# Fitting a nanobody to a DUF2384 protein

The surface this nanobody covers is assembled from three parts of the target's chain: a helix near the N-terminus, a short central loop with its flanking helices, and a tryptophan-rich C-terminal tail. The target is a DUF2384 domain-containing protein from Xanthomonadaceae. All structures and binding effects here are computed, not measured.

Target sequence: MSDRDDWDRFVAAIATEWVDNPTTRKILQLTSDKDLAMAIWACLRSQSLEWMQRAVPVLDGARPIDMLSSESAKDKLRWVLISNPWW

Starting nanobody: EVQLVESGGGVVQPGGSLRLSCAASGSLINFFLMAWYRQAPGKQRELVALIFKSDATFSADSVKGRFTISRVNAKDTVYLQMNSLRPEDTALYYCYMVSEYDDIINYYWGQGTLVTVSS

Co-folded model of the target and the binder:
């Protein structure tokens, strides 16, 4: 409950960072989830697409793009995006 | 070379206040995200608050309503106003900034400034 409320507040706070460009269109295409796409863009910018395909240590070596298949996997991705750093 | 210089840490009684500051030195850099993290003994480093160059902010639930992150538009400087301090806020506080230049993302950390909350 509180984790999802934190996510909604985070997304509301970063919504103004969203811009329409080739990168953000691709993020949106890959995620099919506008809130998640906005968070990825706000945090990773020009590195967003590379980060989505990279084995990320804070995800125990998983790739973000492979974590889009269920709400449970997406919740871990949301937590990583809120908790910066994302390297 | 960019260096982040933190200041403002110290010893304070519960209920007290401190203001942390962090300034970036070096050439002009376009930071798009600035943040404060903290690490208490025996714990992992955790986000405290962040601010984007748009002035959008986010704070961890544990500090919401007590800590305020802010920045000065004309300078690469970020502040953390810490009010109603509690013993569990005792930690080494790190400044963190992220820049984007020529499609490269660079991450910078400060050295940390110690905050001790005890009677």
């Amino acid at each position: 409950m509180s984790d999802r409320d934190d996510w909604d507040r985070f997304v509301a706070a970063i919504a103004t960072e969203w811009v329409d460009n080739p990168t953000t269109r691709k993020i949106l295409q890959l995620t099919s989830d506008k809130d998640l796409a906005m968070a990825i863009w706000a945090c990773l910018r020009s590195q967003s697409l590379e980060w989505m395909q990279r084995a990320v240590p804070v995800l125990d070596g998983a790739r973000p793009i492979d974590m889009l298949s269920s709400e449970s996997a997406k919740d871990k991705l949301r937590w990583v995006l809120i908790s910066n750093p994302w390297w | 070379e960019v260096q982040l210089v933190e200041s403002g840490g110290g010893v304070v009684q519960p209920g007290g206040s401190l203001r942390l500051s962090c300034a970036a030195s070096g050439s002009l850099i376009n930071f798009f995200l600035m943040a404060w993290y903290r690490q208490a003994p025996g714990k992992q480093r955790e986000l405290v608050a962040l601010i984007f160059k748009s002035d959008a902010t986010f704070s961890a639930d544990s500090v919401k309503g007590r800590f305020t992150i802010s920045r000065v538009n004309a300078k690469d400087t970020v502040y953390l106003q810490m009010n109603s301090l509690r013993p569990e806020d005792t930690a080494l506080y790190y400044c963190y900034m992220v820049s984007e230049y020529d499609d490269i993302i660079n991450y910078y950390w400060g050295q940390g400034t110690l905050v001790t909350v005890s009677s």

At the start, the binder's CDR2 loop lies along the N-terminal helix, CDR1 and CDR3 meet the central loop, and the framework and the base of CDR3 cover the tail. A script chooses the edits. Each design is made from, and compared with, the best one so far, called the template.

## The tail and its neighbouring helices

The first edit is L33R, in CDR1. Seemingly, this variant's affinity for the target is higher than the template's, as modelled. The binder's Leu33 has no lasting contact, and Arg33 only grazes the target's Cys43 and Trp87. More happens at the tail: the binder's Tyr96 gains a hydrogen bond to the backbone of Pro85, while its Tyr107 and Trp109 settle against Trp87 and Trp86, respectively. The benefit may therefore come from a better seating of the tail. L33R is carried forward.

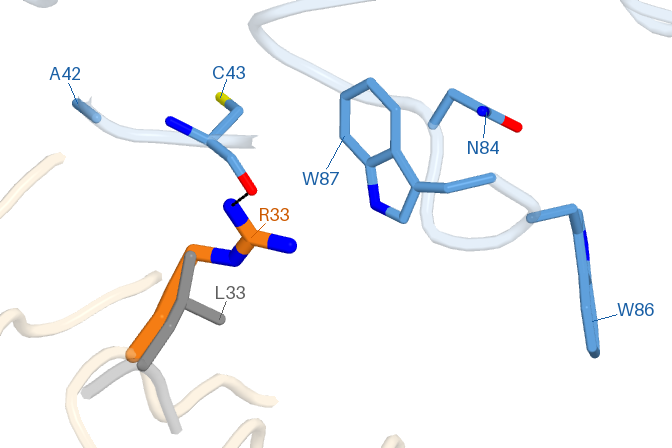
L33R, with the old side chain in gray, the new one in orange and target residues, including Cys43 and Trp87, in blue. These views use one predicted model apiece and draw its polar contacts as dashes; the discussion ignores those that don't recur across predictions.

Next comes F58P, in CDR2. There is reason to expect that it makes binding much weaker. The binder's Phe58 rests against the target's Asp6, Arg9, Phe10 and Ile82, bridging two helices. With proline, the binder cannot be placed reliably. Losing the broad ring is a plausible cause, and proline may also distort the backbone.

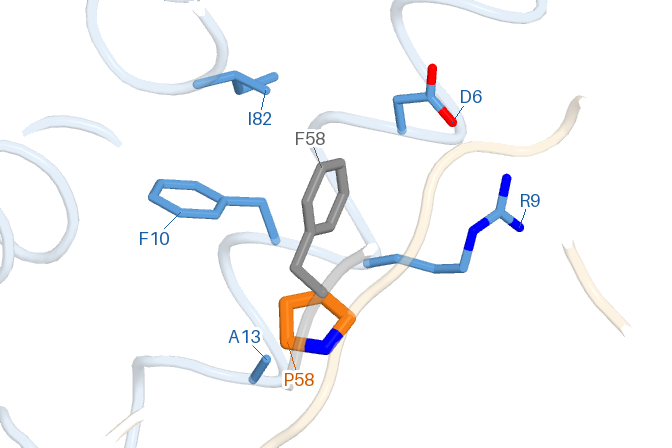
F58P beside the target's Asp6, Arg9, Phe10 and Ile82.

With Y107F, in CDR3, the binder's hold is predicted to stay about the same. Its Tyr107 leans on the target's Trp87, whereas Phe107 finds no consistent partner, so that contact seems to matter little here. The template keeps tyrosine.

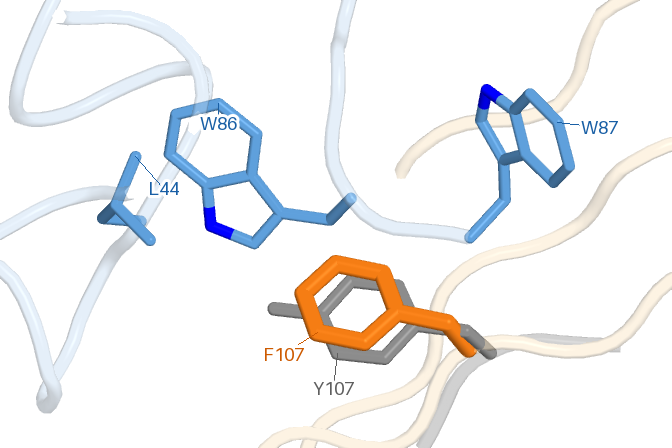
Y107F near the target's Leu44, Trp86 and Trp87.

## CDR2 along the N-terminal helix

The A56V variant's predicted affinity is lower than the template's. Alanine and valine both sit against the target's Ala13, so the contacts do not explain the drop. Perhaps a branched side chain fits awkwardly so near the helix.

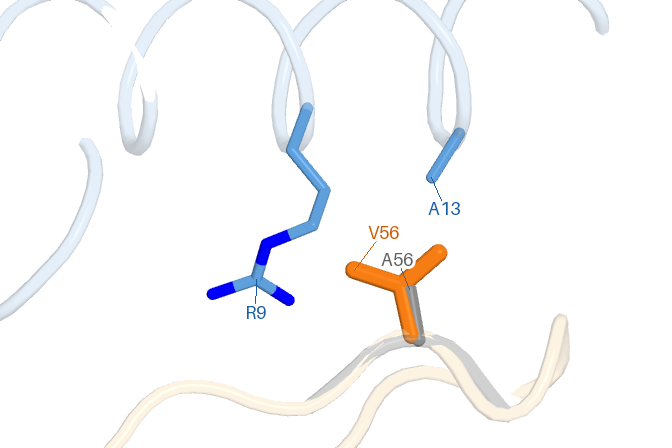
A56V by the target's Arg9 and Ala13, with the old binder laid onto the new pose.

S54I is expected to weaken binding greatly. The binder's Ser54 hydrogen-bonds to the target's Glu17, while isoleucine, which has no hydroxyl to offer, merely brushes Ala13 and Thr16. Hydrogen bonds also vanish between the binder's Ser59 and the target's Arg9, and between its Tyr96 and the target's Pro85. A bulky, greasy group here appears to disturb the fit well beyond its own site.

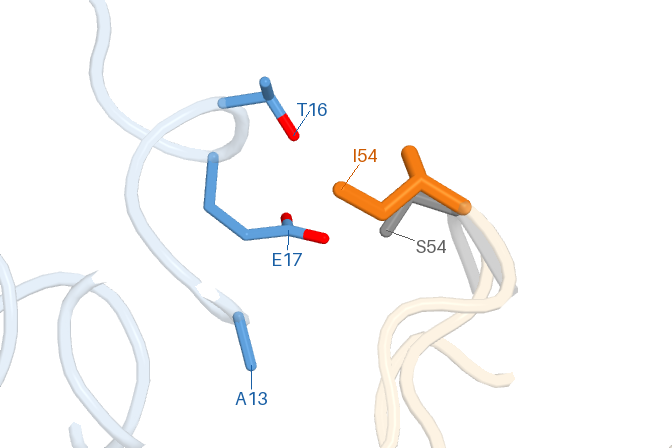
S54I facing the target's Ala13, Thr16 and Glu17.

Provided A56S is present, the binder's hold is predicted to tighten. Serine keeps alanine's contact with the target's Ala13 and adds a hydrogen bond to that residue's backbone. Set beside valine, this suggests that the site rewards a small polar group over added hydrophobic bulk. A56S joins L33R in the template.

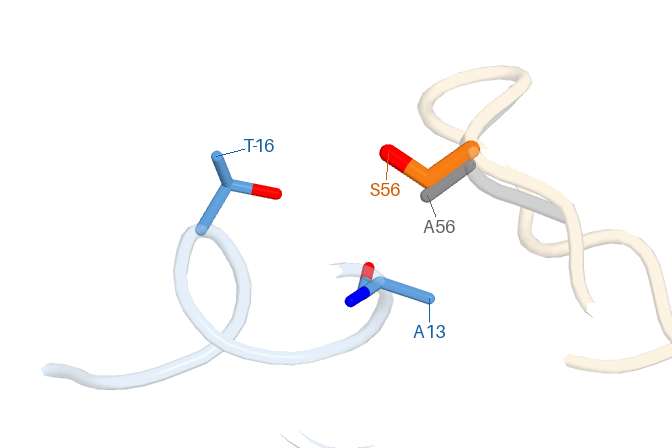
A56S next to the target's Ala13 and Thr16.

## CDR3 and the central loop

The next design combines L28D, E100D, I105V and Y107N. Its computed affinity is far below the template's. In the template, the binder's Glu100 forms a salt bridge with the target's Arg45 and hydrogen-bonds to Ser46. Its Ile105 lies against the target's Leu44 and Gln47, its Tyr107 meets Trp87, and its Leu28 has no regular partner. The variant yields no trustworthy arrangement of the complex, so its contacts are unknown and no single edit can be blamed.

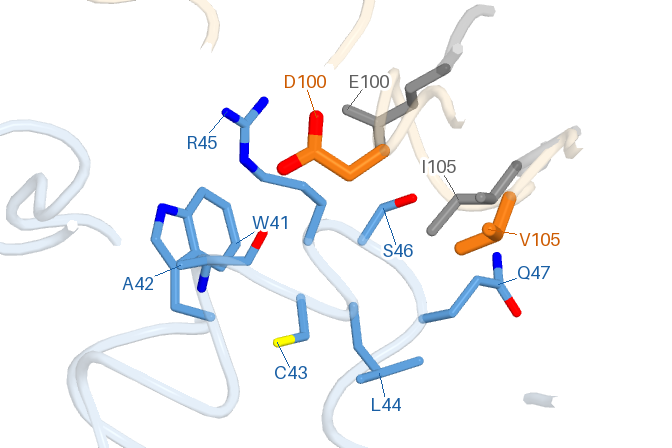
E100D and I105V near the target's Leu44, Arg45, Ser46 and Gln47, with the variant laid onto the earlier design's pose.

There is reason to expect that F52Y, E100D, I105V and N106T together make binding weaker. The binder's Tyr52 keeps phenylalanine's contacts with the target's Ile14 and Glu17 and adds Ala42. Asp100, a carbon shorter than glutamate, still bonds to the target's Ser46 but loses the salt bridge to Arg45. Val105 touches the target's Gln47 but no longer Leu44, and binder position 106 stays disengaged. The binder's Ser56 also stops nestling against Ala13. The missing salt bridge is a reasonable suspect, though this design does not isolate it.

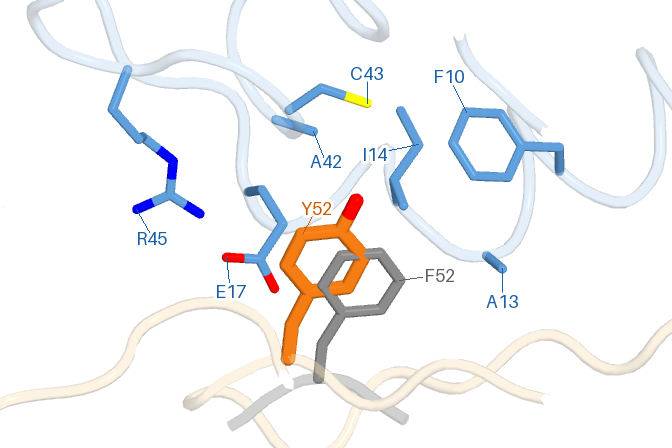
F52Y among the target's Ile14, Glu17 and Ala42.

With F31W, D103G, I105V and Y107F in place, the modelled hold tightens. Neither aromatic residue at binder position 31 engages the target steadily. The binder's Asp103 rests on the target's Ser46 and bonds through its backbone to Gln47, whereas Gly103 directs a backbone bond to Ser46. Val105 again gives up the target's Leu44, Phe107 retains Trp87, and the binder's Phe32 gains contact with Cys43. Glycine's flexibility may help CDR3 settle, but the credit belongs to the group. All four edits enter the template.

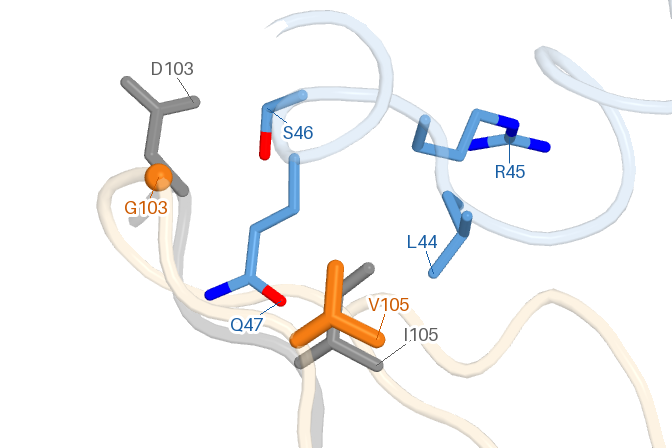
I105V and D103G along the target's Leu44, Arg45, Ser46 and Gln47.

F52Y now comes alone, and its predicted affinity is about the same as the template's. Both rings lie against the target's Ile14, Glu17 and Ala42. Tyrosine adds a hydrogen bond to the backbone of Ala42, and the binder's Val105 gains a backbone bond to the target's Gln47. Such bonds may only repay the cost of taking polar groups out of water. Phe52 stays.

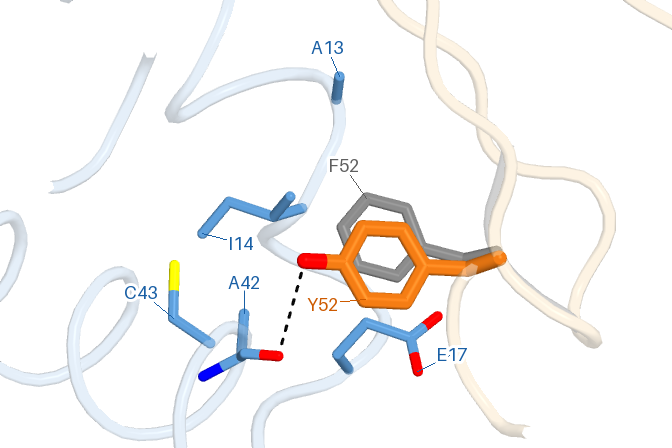
F52Y with the target's Ile14, Glu17, Ala42 and Cys43.

S54G, S56R, Y96F and V105L together are expected to make binding much weaker. Gly54 loses serine's hydrogen bonds to the target's Thr16 and Glu17, and Phe96 loses tyrosine's to Pro85 and Trp87. The binder's Arg56 still touches the target's Ala13 but bonds to the backbone of Ala12 instead, while Leu105 reaches both Leu44 and Gln47. The binder's Phe32 and Phe52 also part from Cys43 and Ala42, respectively. Removing the hydroxyls at 54 and 96 plausibly outweighs any added packing, although the effects cannot be separated.

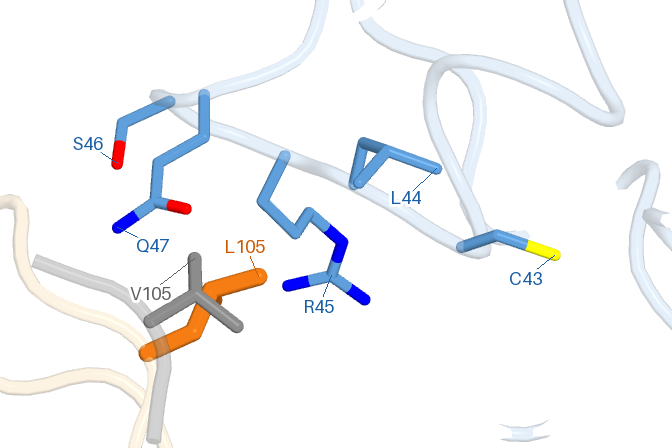
V105L beside the target's Leu44 and Gln47.

## Where the three CDRs meet the target

With R33A, the binder's hold is predicted to loosen sharply. In the current template, Arg33 lies against the target's Cys43 and hydrogen-bonds to the backbone of Ala42 and Cys43. Alanine reaches neither. The binder also loses the contact of its Phe32 with Cys43, and the bonds from its Ser54 to Thr16 and its Tyr96 to Trp87. Since leucine also fails to engage, the site seems to need arginine's length and its ability to donate hydrogen bonds to backbone carbonyls.

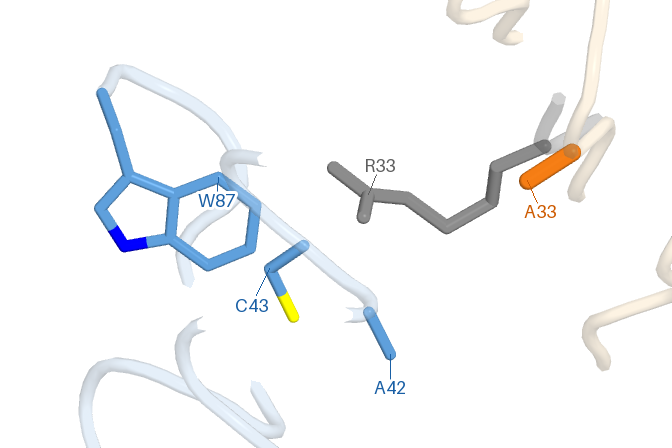
R33A opposite the target's Ala42, Cys43 and Trp87.

The G103L variant's computed affinity is much lower than the template's. Leucine gains contact with the target's Leu44 and Arg45, and the backbone bond moves from Ser46 to Gln47. Meanwhile, the binder's Glu100 and Arg33 lose their snug fit against Arg45 and Cys43, and its Tyr96 loses the bond to Trp87. The larger side chain apparently makes its contacts at the expense of others.

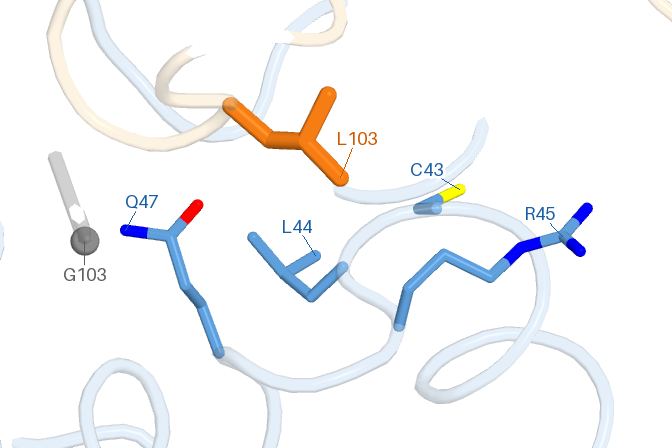
G103L by the target's Leu44, Arg45 and Gln47, with the old binder laid onto the new pose.

There is reason to expect that F52D weakens binding greatly. The ring that covers the target's Ile14, Glu17 and Ala42 gives way to a negative charge close to Glu17, itself negative. The binder's Arg33 shifts its packing from Cys43 to Ala42 and forms a salt bridge with Glu17, but also nears the target's positive Arg45. Lost packing and charge repulsion probably both contribute.

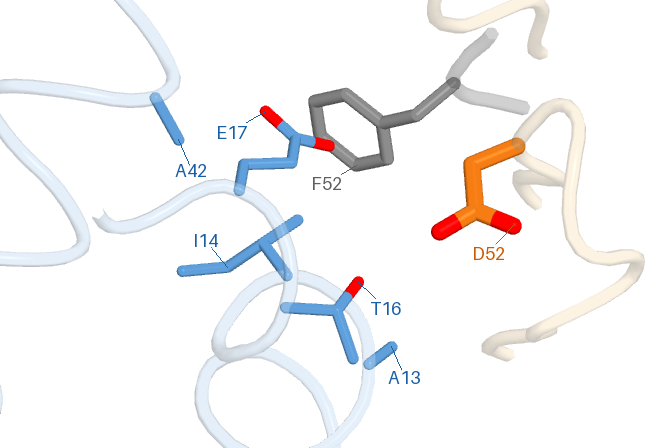
F52D facing the target's Ile14, Glu17 and Ala42.

Provided E100Q is present, the predicted hold becomes far looser. Glutamine is nearly the shape of glutamate but has no charge. The salt bridge to the target's Arg45 and the hydrogen bonds to Ser46 disappear, leaving only glancing contact, and the binder's Tyr96 loses its bond to Trp87. This suggests that the negative charge anchors CDR3 to the central loop.

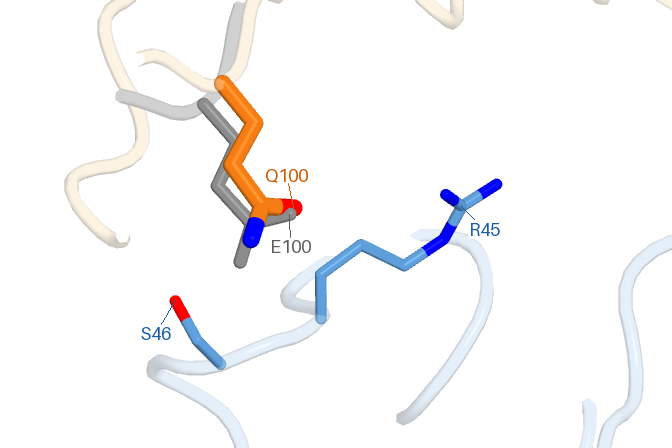
E100Q next to the target's Arg45 and Ser46.

## The aromatic side of CDR2

Another design combines L28D, F52Y, T57S and E100D. Its modelled affinity is far lower than the template's. Binder position 28 remains without a partner, position 57 still just skims the target's Ala13, and Tyr52 again bonds to the backbone of Ala42. Asp100 keeps the target's Ser46 but loses Arg45 altogether.

Elsewhere, the binder gains a bond from its Ser56 to Glu17 and new packing against the tail's tryptophans, but loses the bonds from its Ser54 to Thr16 and its Tyr96 to Pro85 and Trp87. Since F52Y alone changes little and E100Q is costly, suspicion falls on E100D, without proof.

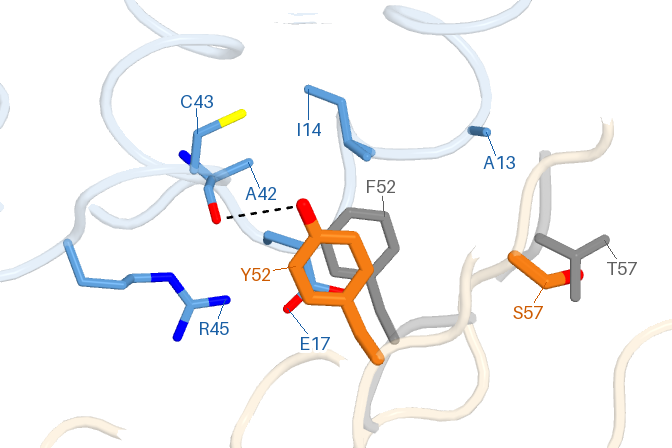
F52Y and T57S near the target's Ala13, Ile14, Glu17 and Ala42.

F58Y is expected to make binding neither appreciably stronger nor weaker. Tyrosine covers the target's Arg9, Phe10 and Ile82 just as phenylalanine does. Together with the proline result, this suggests that the ring matters and the hydroxyl is merely tolerated. The template keeps Phe58.

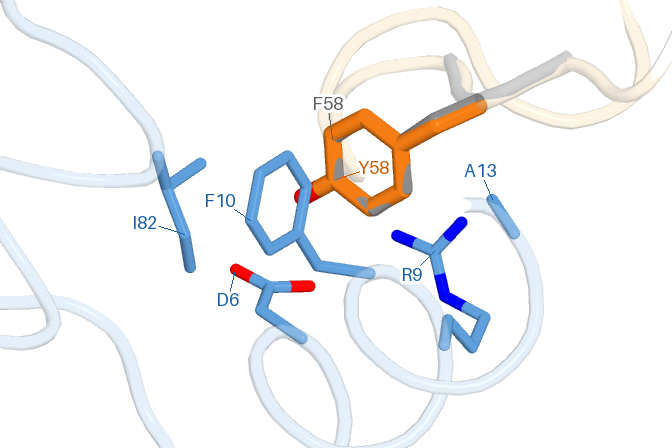
F58Y against the target's Arg9, Phe10 and Ile82.

## The whole interface

The best design carries F31W, L33R, A56S, D103G, I105V and Y107F. It is predicted to bind far better than the starting nanobody, with moderate confidence in the modelled interface.

Final nanobody: EVQLVESGGGVVQPGGSLRLSCAASGSLINWFRMAWYRQAPGKQRELVALIFKSDSTFSADSVKGRFTISRVNAKDTVYLQMNSLRPEDTALYYCYMVSEYDGIVNFYWGQGTLVTVSS

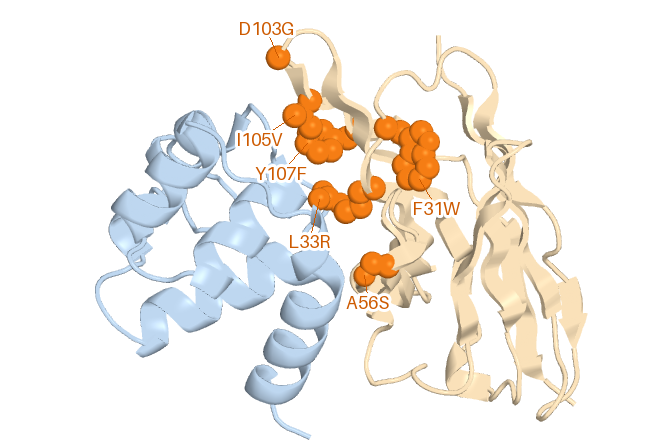
The final complex, with the target in pale blue, the binder in pale orange and the side chains that differ from the start as orange spheres.

At the target's central loop, the predictions favor long, charged binder side chains: arginine at 33 to reach the backbone of Ala42 and Cys43, and glutamate at 100 to pair with Arg45 and bond to Ser46. Glycine at binder position 103 is much preferred to leucine.

Along the N-terminal helix, they favor aromatic rings at binder positions 52 and 58, either phenylalanine or tyrosine, and small hydrogen-bonding serines at 54 and 56. The tail is covered by the binder's Tyr37, Tyr96, Phe107 and Trp109, though their individual worth is less clear, as is that of its Trp31 and Val105.

The predictions argue against shortening Arg33, neutralizing Glu100, placing an acid at 52 or proline at 58, and adding hydrophobic bulk at 54, 56 or 103. Aspartate at 100 and phenylalanine at 96 are also suspect, though each appears only alongside other edits. Above all, they favor keeping helix, loop and tail engaged together, since a new contact can come at the cost of better ones elsewhere.